The target was a serine/threonine kinase from Crocosphaera chwakensis.

Target sequence: MNFERLNRNKNTDYRKFRNCLANKNWYEADQETYQIMLKVANRVVEDYLTEEDINNFPTSDLMTINKLWVDYSQGKYGFSVQAEIYRSLGGTRNYEEKIWEIFCEQVGWCQAGRWLFYSEIFPNKVLQNTTTKGHLPVCFGGGWGIGGVLGMGGECLLSRQDLWK

Starting minibinder: MPNVNEEELEEIILELQKKIAPKMAGLPVKYLRVNIELLRKMREEGASEDEIEETINEIILFFPPDIREVIRSFLRRL

All structures and outcomes reported here were computed predictions, not laboratory measurements.

The first variant combined I20Y, P28I, N35F and I59K and was strongly disfavored by the calculation relative to its parent, the starting design. In that binder, loop residue Ile20 lay against target Met152, Pro28 in helix 2 met Leu150, and Asn35 and Ile59, from helices 2 and 3, shared target Phe117. The variant could not be placed reliably. A charged lysine beside the Phe117 ring was a plausible cost, but its effect was not separated from the others.

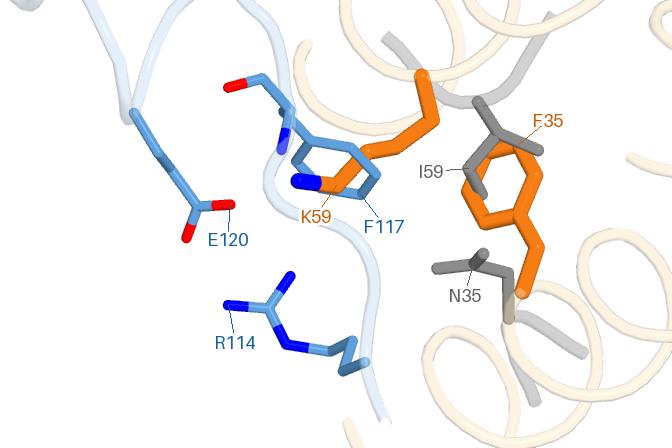
I59K and N35F overlaid on the parent's pose near target Arg114, Phe117 and Glu120, with old side chains gray, new ones orange and target residues blue. Dashes in these pictures mark polar contacts in a single prediction; some don't hold up in repeat predictions, and the text doesn't count them.

D66A, in helix 4, gave a predicted gain. Neither aspartate nor alanine held a steady contact with the target, but the binder shifted: its Ile20 reached target Tyr48 and formed a backbone-to-backbone hydrogen bond with Glu51, while its Ala21 also settled against Glu51. The benefit therefore appeared indirect, and the contacts did not reveal why removing the charge moved the binder. This variant became the parent.

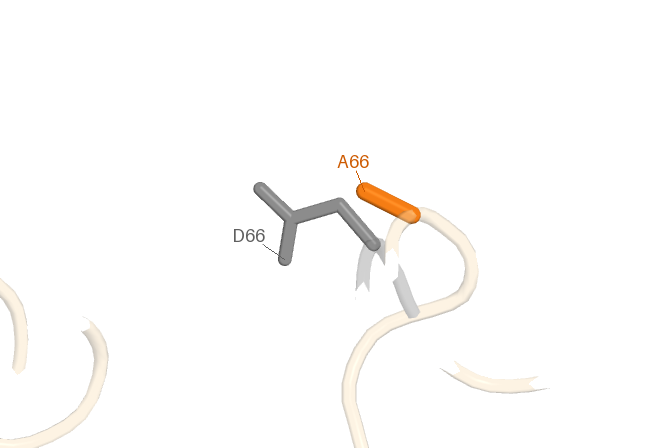
The D66A replacement, with no target residue near enough to be drawn.

Y31S, in helix 2, was disfavored. Binder Tyr31 had rested against target Trp115, whereas the much smaller serine found no lasting partner. Binder residues Ile20 to Pro22 also lost contacts with target Glu51. New salt bridges from binder Lys23 to target Glu51 and Glu155 apparently did not make up for the lost packing and backbone hydrogen bond.

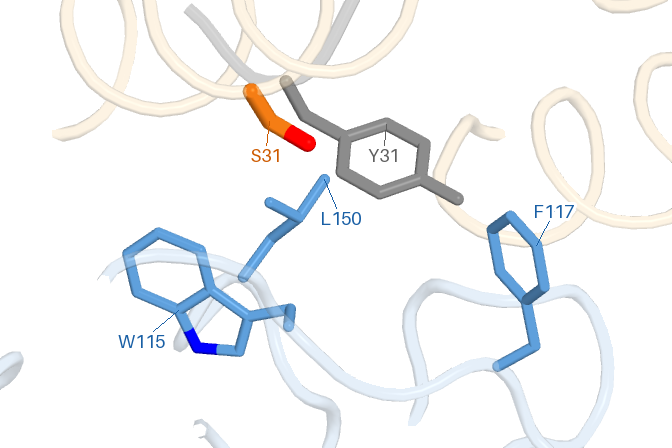
Y31S with target Trp115, Phe117 and Leu150.

F62M, in helix 3, left the prediction essentially unchanged and was not retained. Binder Phe62 had contacted target Phe140 and Leu150, and methionine lay against Trp144 instead. Binder Lys30 and Pro64 picked up contacts with target Trp115 and Met152, respectively. One set of largely nonpolar contacts seemed to have been traded for another of similar value.

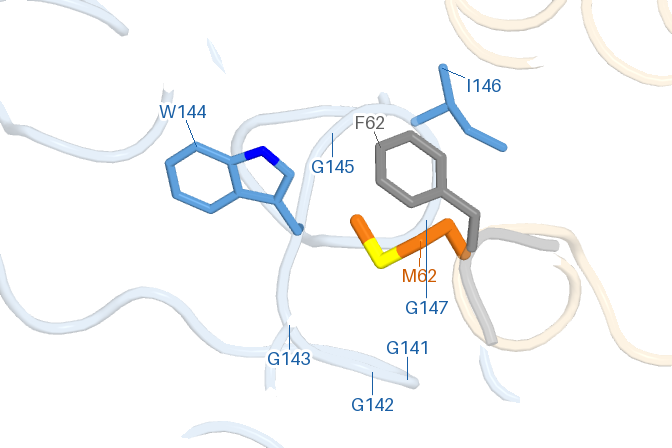
F62M beside the target segment from Gly141 to Gly147, including Trp144.

Together, Y31R, E58K, L61V and F63A produced a large predicted loss. In the parent, binder Tyr31 and Phe63 met target Trp115 and Trp144, the Leu61 backbone bonded to that of target Gly143, and Glu58 lay on target Phe117 while hydrogen bonding to Ser119. No dependable pose emerged for the variant. Removing aromatic rings and adding positive charge could each have contributed.

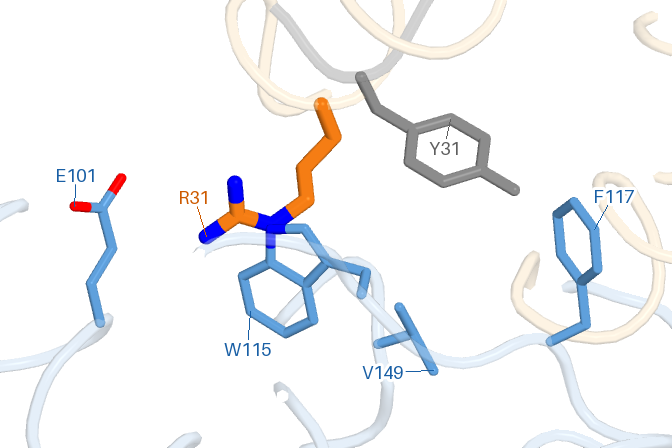
Y31R overlaid on the parent's pose, with target Glu101, Trp115, Phe117 and Val149.

The variant carrying E58K, P64D, P65K and R68D was heavily disfavored. Besides reversing the charge of binder Glu58, it replaced Pro64, which had touched target Tyr48 and Trp144, Pro65, which had touched target Asp47, and Arg68, which had bonded to the backbone of target Gly142. Its placement was uncertain. Losing both prolines may have loosened the entry to helix 4, although no single replacement could be blamed.

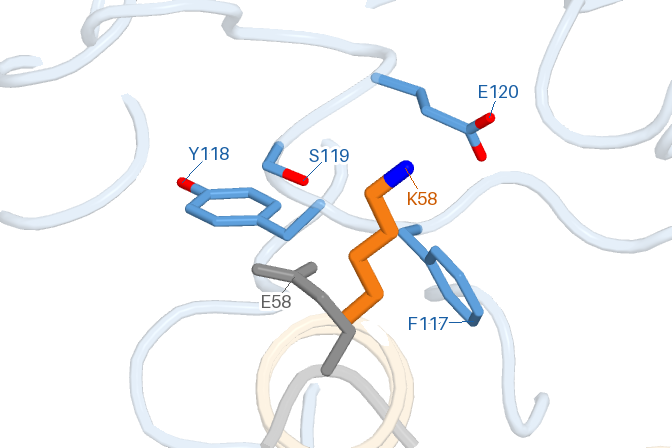
E58K overlaid on the parent's pose, with target Phe117, Tyr118, Ser119 and Glu120.

K23R, Y31Q, F62L and R68L jointly gave a predicted loss. Binder Lys23 had engaged target Glu51 and the Arg93 backbone; arginine instead met Tyr95, bonded to the Gly151 backbone and paired with Glu155. Binder Gln31 stayed against target Trp115 and added hydrogen bonds to the target backbone, while Leu62 exchanged target Phe140 and Leu150 for Phe117. However, binder Leu68 could not keep the bond to Gly142, and in the shifted pose Ile20 and Ala21 lost their hold on target Tyr48 and Glu51. These losses may have outweighed the new polar contacts.

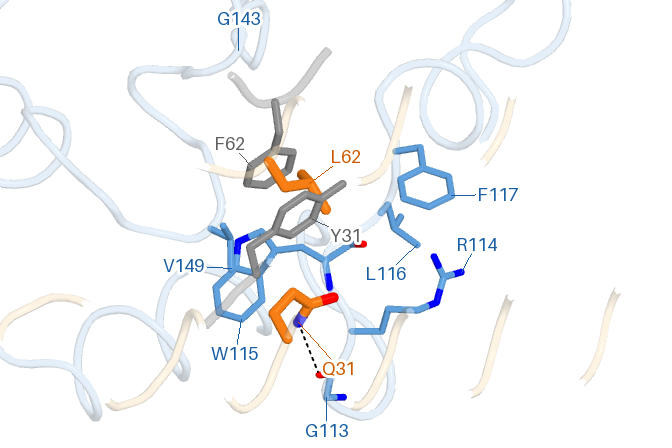
F62L and Y31Q with target Gly113, Trp115, Phe117 and Val149.

P65L, in helix 4, was neutral in the calculation and was not carried forward. Leucine lay against target Asp47 as proline had, suggesting that this contact did not require the proline ring. Binder Pro22 lost its contact with target Glu51, and Phe62 its contact with target Leu150, without evident cost.

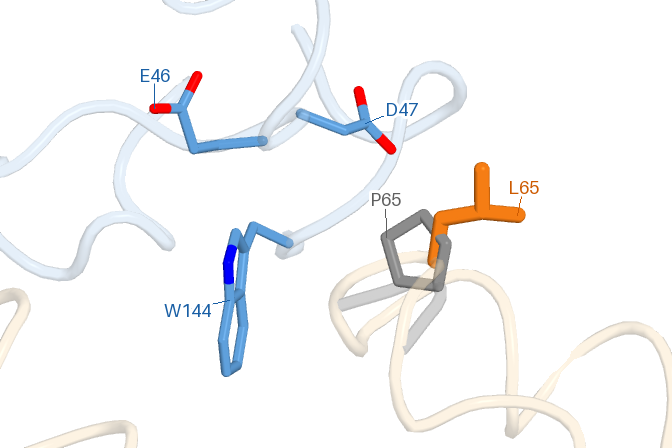
P65L with target Glu46, Asp47 and Trp144.

The replacements L27V, K30Y, E58Q and F62A were strongly disfavored as a group. Binder Leu27 had contacted target Trp115 and Leu150, but valine met Tyr95 instead. Binder Tyr30 lay against target Glu97, Glu101 and Trp115 without the salt bridges that lysine had made to those glutamates, and Ala62 only grazed target Gly142 and Val149. Binder Gln58 preserved the contacts with Phe117 and Ser119. Lost charge pairing and smaller hydrophobic side chains were thus likelier causes, along with a shift that drew binder residues 20 to 22 away from target Glu51.

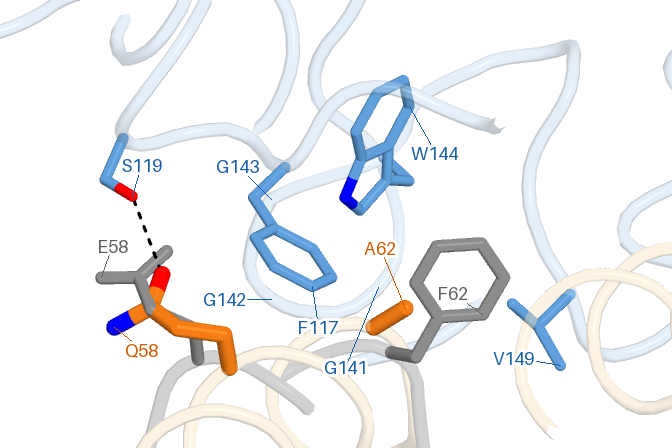
F62A and E58Q with target Phe117, Ser119, Gly142, Trp144 and Val149.

I59Y, in helix 3, caused a large predicted loss on its own. Tyrosine still contacted target Phe117, as isoleucine had, and binder Phe62 joined it there, but binder Thr55 lost that ring and Met24 lost target Trp100. These modest changes did not readily explain the size of the effect. The larger, more polar side chain may have fitted poorly among the binder residues surrounding Phe117.

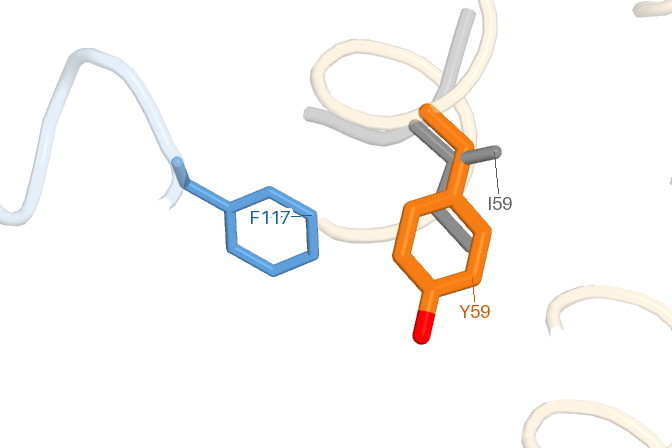
I59Y with target Phe117.

R68L, now made alone in helix 4, was disfavored by the calculation. The leucine side chain could not donate arginine's hydrogen bond to the backbone of target Gly142 and made no stable contact. Binder Ile20 and Ala21 again lost their contacts with target Tyr48 and Glu51, although Lys23 gained a salt bridge to Glu51. Arg68 therefore seemed to help hold this parent's orientation.

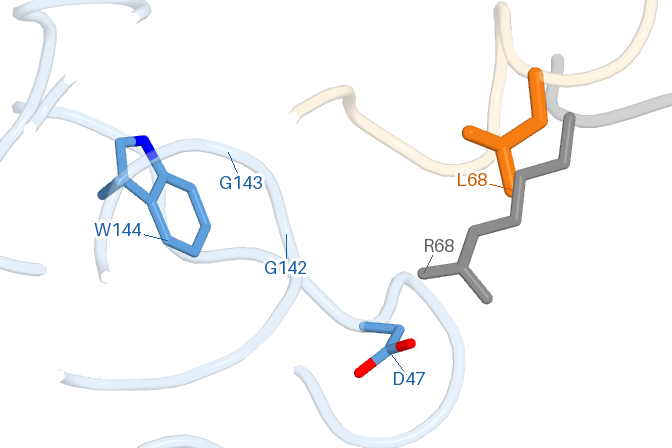
R68L with target Asp47, Gly142, Gly143 and Trp144.

Combining L27F, Y31N, E58I and I59F led to a large predicted loss. In the parent, binder Leu27 and Tyr31 contacted target Trp115, while Glu58 and Ile59 contacted target Phe117, so the variant altered the partners of both rings at once. It had no reliable pose. The result agreed with an aromatic ring being unsuitable at binder position 59, without isolating that effect.

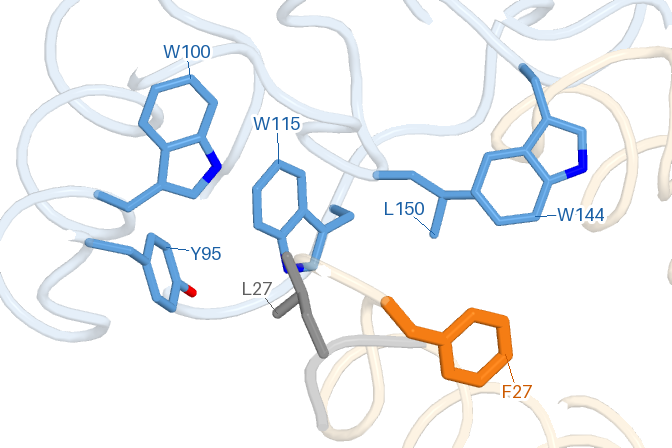
L27F overlaid on the parent's pose, with target Tyr95, Trp100, Trp115, Trp144 and Leu150.

The variant carrying M24K, Y31T, V34A and V70I was favored by the calculation. Binder Met24, in helix 2, had lain against target Tyr95, Trp100, Gly151 and Glu155. Lysine kept the Tyr95 contact and formed salt bridges with Glu51 and Glu155, its long aliphatic stem and charged tip suiting a site both aromatic and acidic. Binder Thr31 gave up tyrosine's contact with Trp115, and positions 34 and 70 had no steady target partner before or after.

The pose also shifted. Binder Leu27 reached target Glu101, Glu58 bonded to the backbone of target Tyr118, and Phe62 met target Phe117, while Ile20 and Ala21 released Tyr48 and Glu51. Those last contacts, like the one made by Tyr31, were evidently dispensable in this arrangement. Lys24 offered a plausible explanation for the gain, but was not tested alone. All four replacements passed into the new parent.

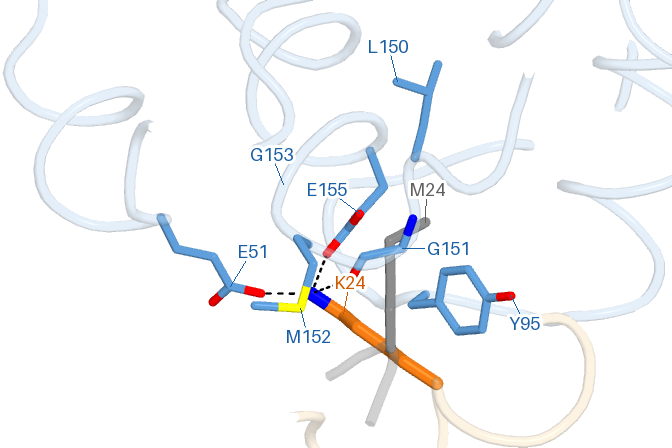
M24K with target Glu51, Tyr95, Gly151, Met152 and Glu155.

F62Q made no appreciable difference to the prediction, and the parent was kept. Binder Phe62 had by now settled against target Trp115, Leu116, Phe117 and Val149. Glutamine retained the Phe117 contact and hydrogen bonded to the Trp115 backbone, as did binder Thr31, while Glu58 lost its bonds to the target backbone. The new polar interactions may have offset what was given up.

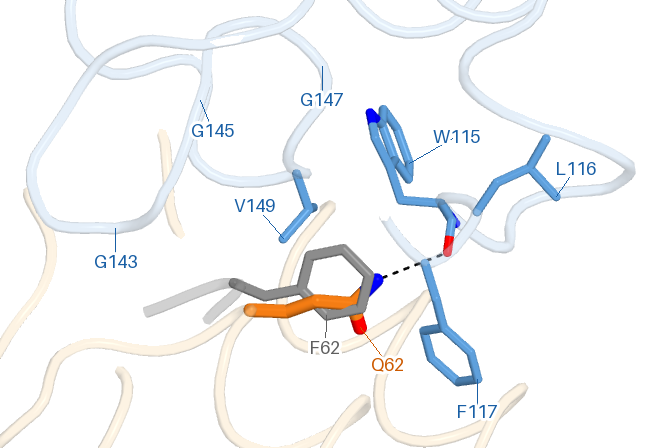
F62Q with target Trp115, Leu116, Phe117 and Val149.

With E54A, in helix 3, the calculated outcome was about level with the parent. Neither side chain engaged the target steadily and no contacts changed elsewhere, consistent with a position outside the interface. The replacement was not adopted.

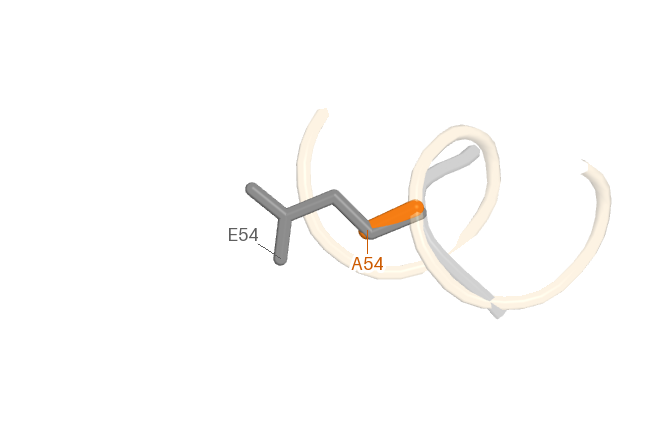
The E54A replacement, with no target residue within drawing range.

K23E, E58L, F62K and P65G together were strongly disfavored. Binder Lys23 had hydrogen bonded to target Asn94, Glu58 to target Tyr118 and Ser119, and Pro65 had rested on target Tyr48. The calculation found no convincing placement for the variant. Leucine could not supply the side-chain hydrogen bonds of Glu58, and Lys62 would have brought a charge to the nonpolar patch that phenylalanine had covered, though either explanation remained an inference.

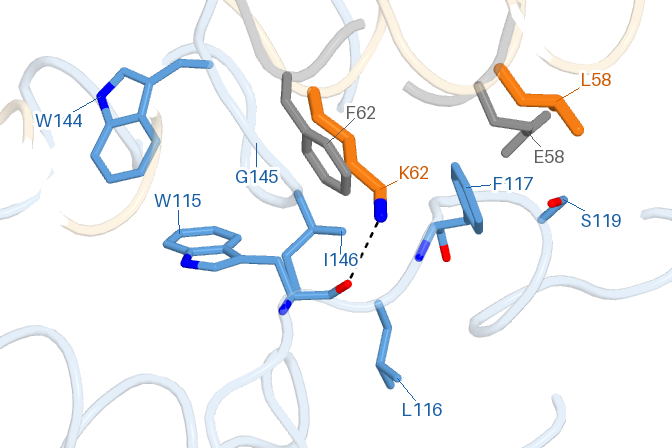
F62K and E58L with target Trp115, Leu116, Phe117, Ser119 and Trp144.

The set K24Y, K30M, L38K and E58K gave a large predicted loss. It removed the binder lysines that had paired with target Glu51, Glu155 and Glu97, and put lysines in place of Leu38 and Glu58, both of which had contacted target Phe117. No trustworthy pose resulted. Moving positive charge from the acidic sites to the aromatic one probably suited neither.

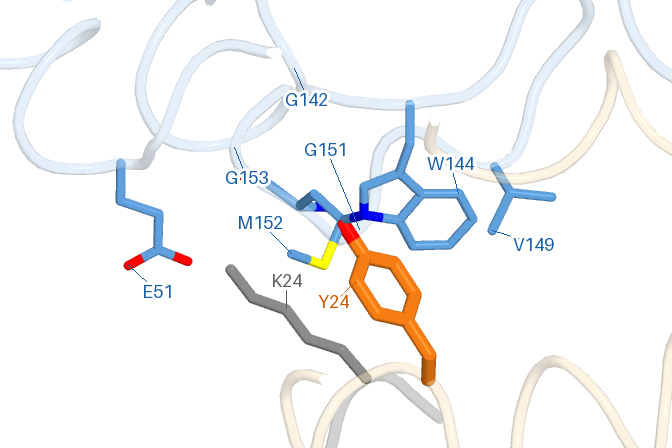
K24Y overlaid on the parent's pose, with target Glu51, Trp144, Val149 and Met152.

N35Y, in helix 2, was disfavored. Tyrosine kept asparagine's contact with target Phe117 and added a hydrogen bond to the backbone of target Trp115, so the contacts did not account for the loss. As with I59Y, extra bulk around Phe117 may have been poorly accommodated.

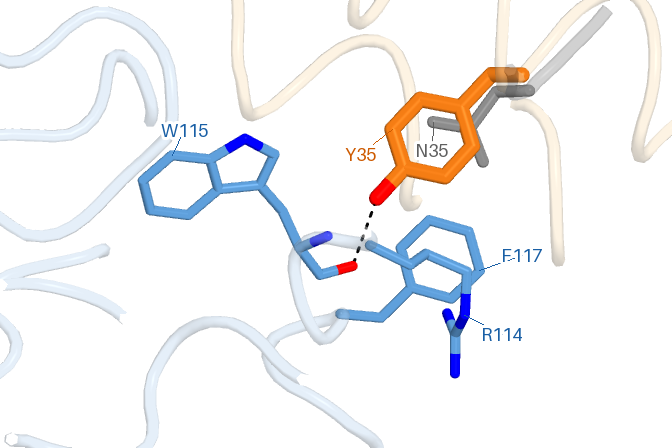
N35Y with target Arg114, Trp115 and Phe117.

The best design overall carried D66A together with M24K, Y31T, V34A and V70I. It represented a large predicted gain over the start, and its interface was modelled with confidence.

Final sequence: MPNVNEEELEEIILELQKKIAPKKAGLPVKTLRANIELLRKMREEGASEDEIEETINEIILFFPPAIREIIRSFLRRL

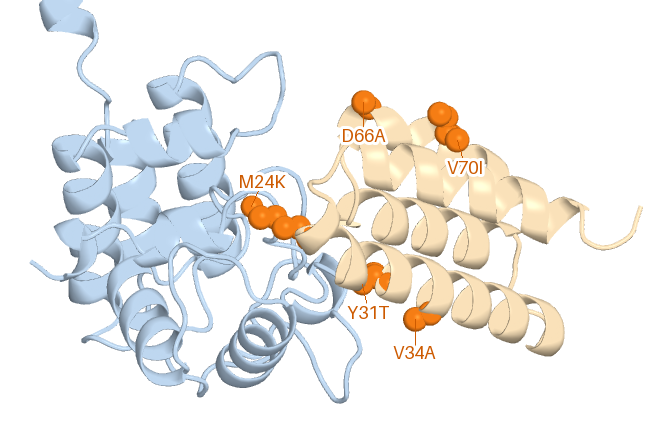
The final complex, with the target pale blue, the binder pale orange and the side chains that differ from the start as orange spheres.

Against this target, the predictions favored a binder that offered positive charge to the acidic residues and close packing to the aromatic ones. In helix 2, Lys24 paired with target Glu51 and Glu155 and Lys30 with target Glu97, while Lys23 bonded to target Asn94 and the nonpolar Leu27 and Pro28 covered target Trp115 and Val149. Target Phe117 was surrounded by binder Asn35, Leu38, Thr55, Glu58, Ile59 and Phe62, with Glu58 also accepting hydrogen bonds from target Tyr118 and Ser119. Binder Ile20, Pro64 and Pro65 added nonpolar contacts around target Met152, Trp144 and Tyr48.

The calculation preferred moderately sized side chains at binder positions 35 and 59, where tyrosine alone gave a loss and a large loss, respectively. It tolerated methionine or glutamine at position 62 and leucine at 65 in the parents tested. It preferred arginine to leucine at 68 and tyrosine to serine at 31 in the earlier pose, although neither position held a steady target contact in the final one. Every variant that replaced Glu58 or Lys30, or put lysine at a position contacting Phe117, was strongly disfavored, but always alongside other replacements. With that caution, the predictions favored keeping a hydrogen bond acceptor at 58 and lysines opposite the target's glutamates, and avoiding added bulk or positive charge around Phe117.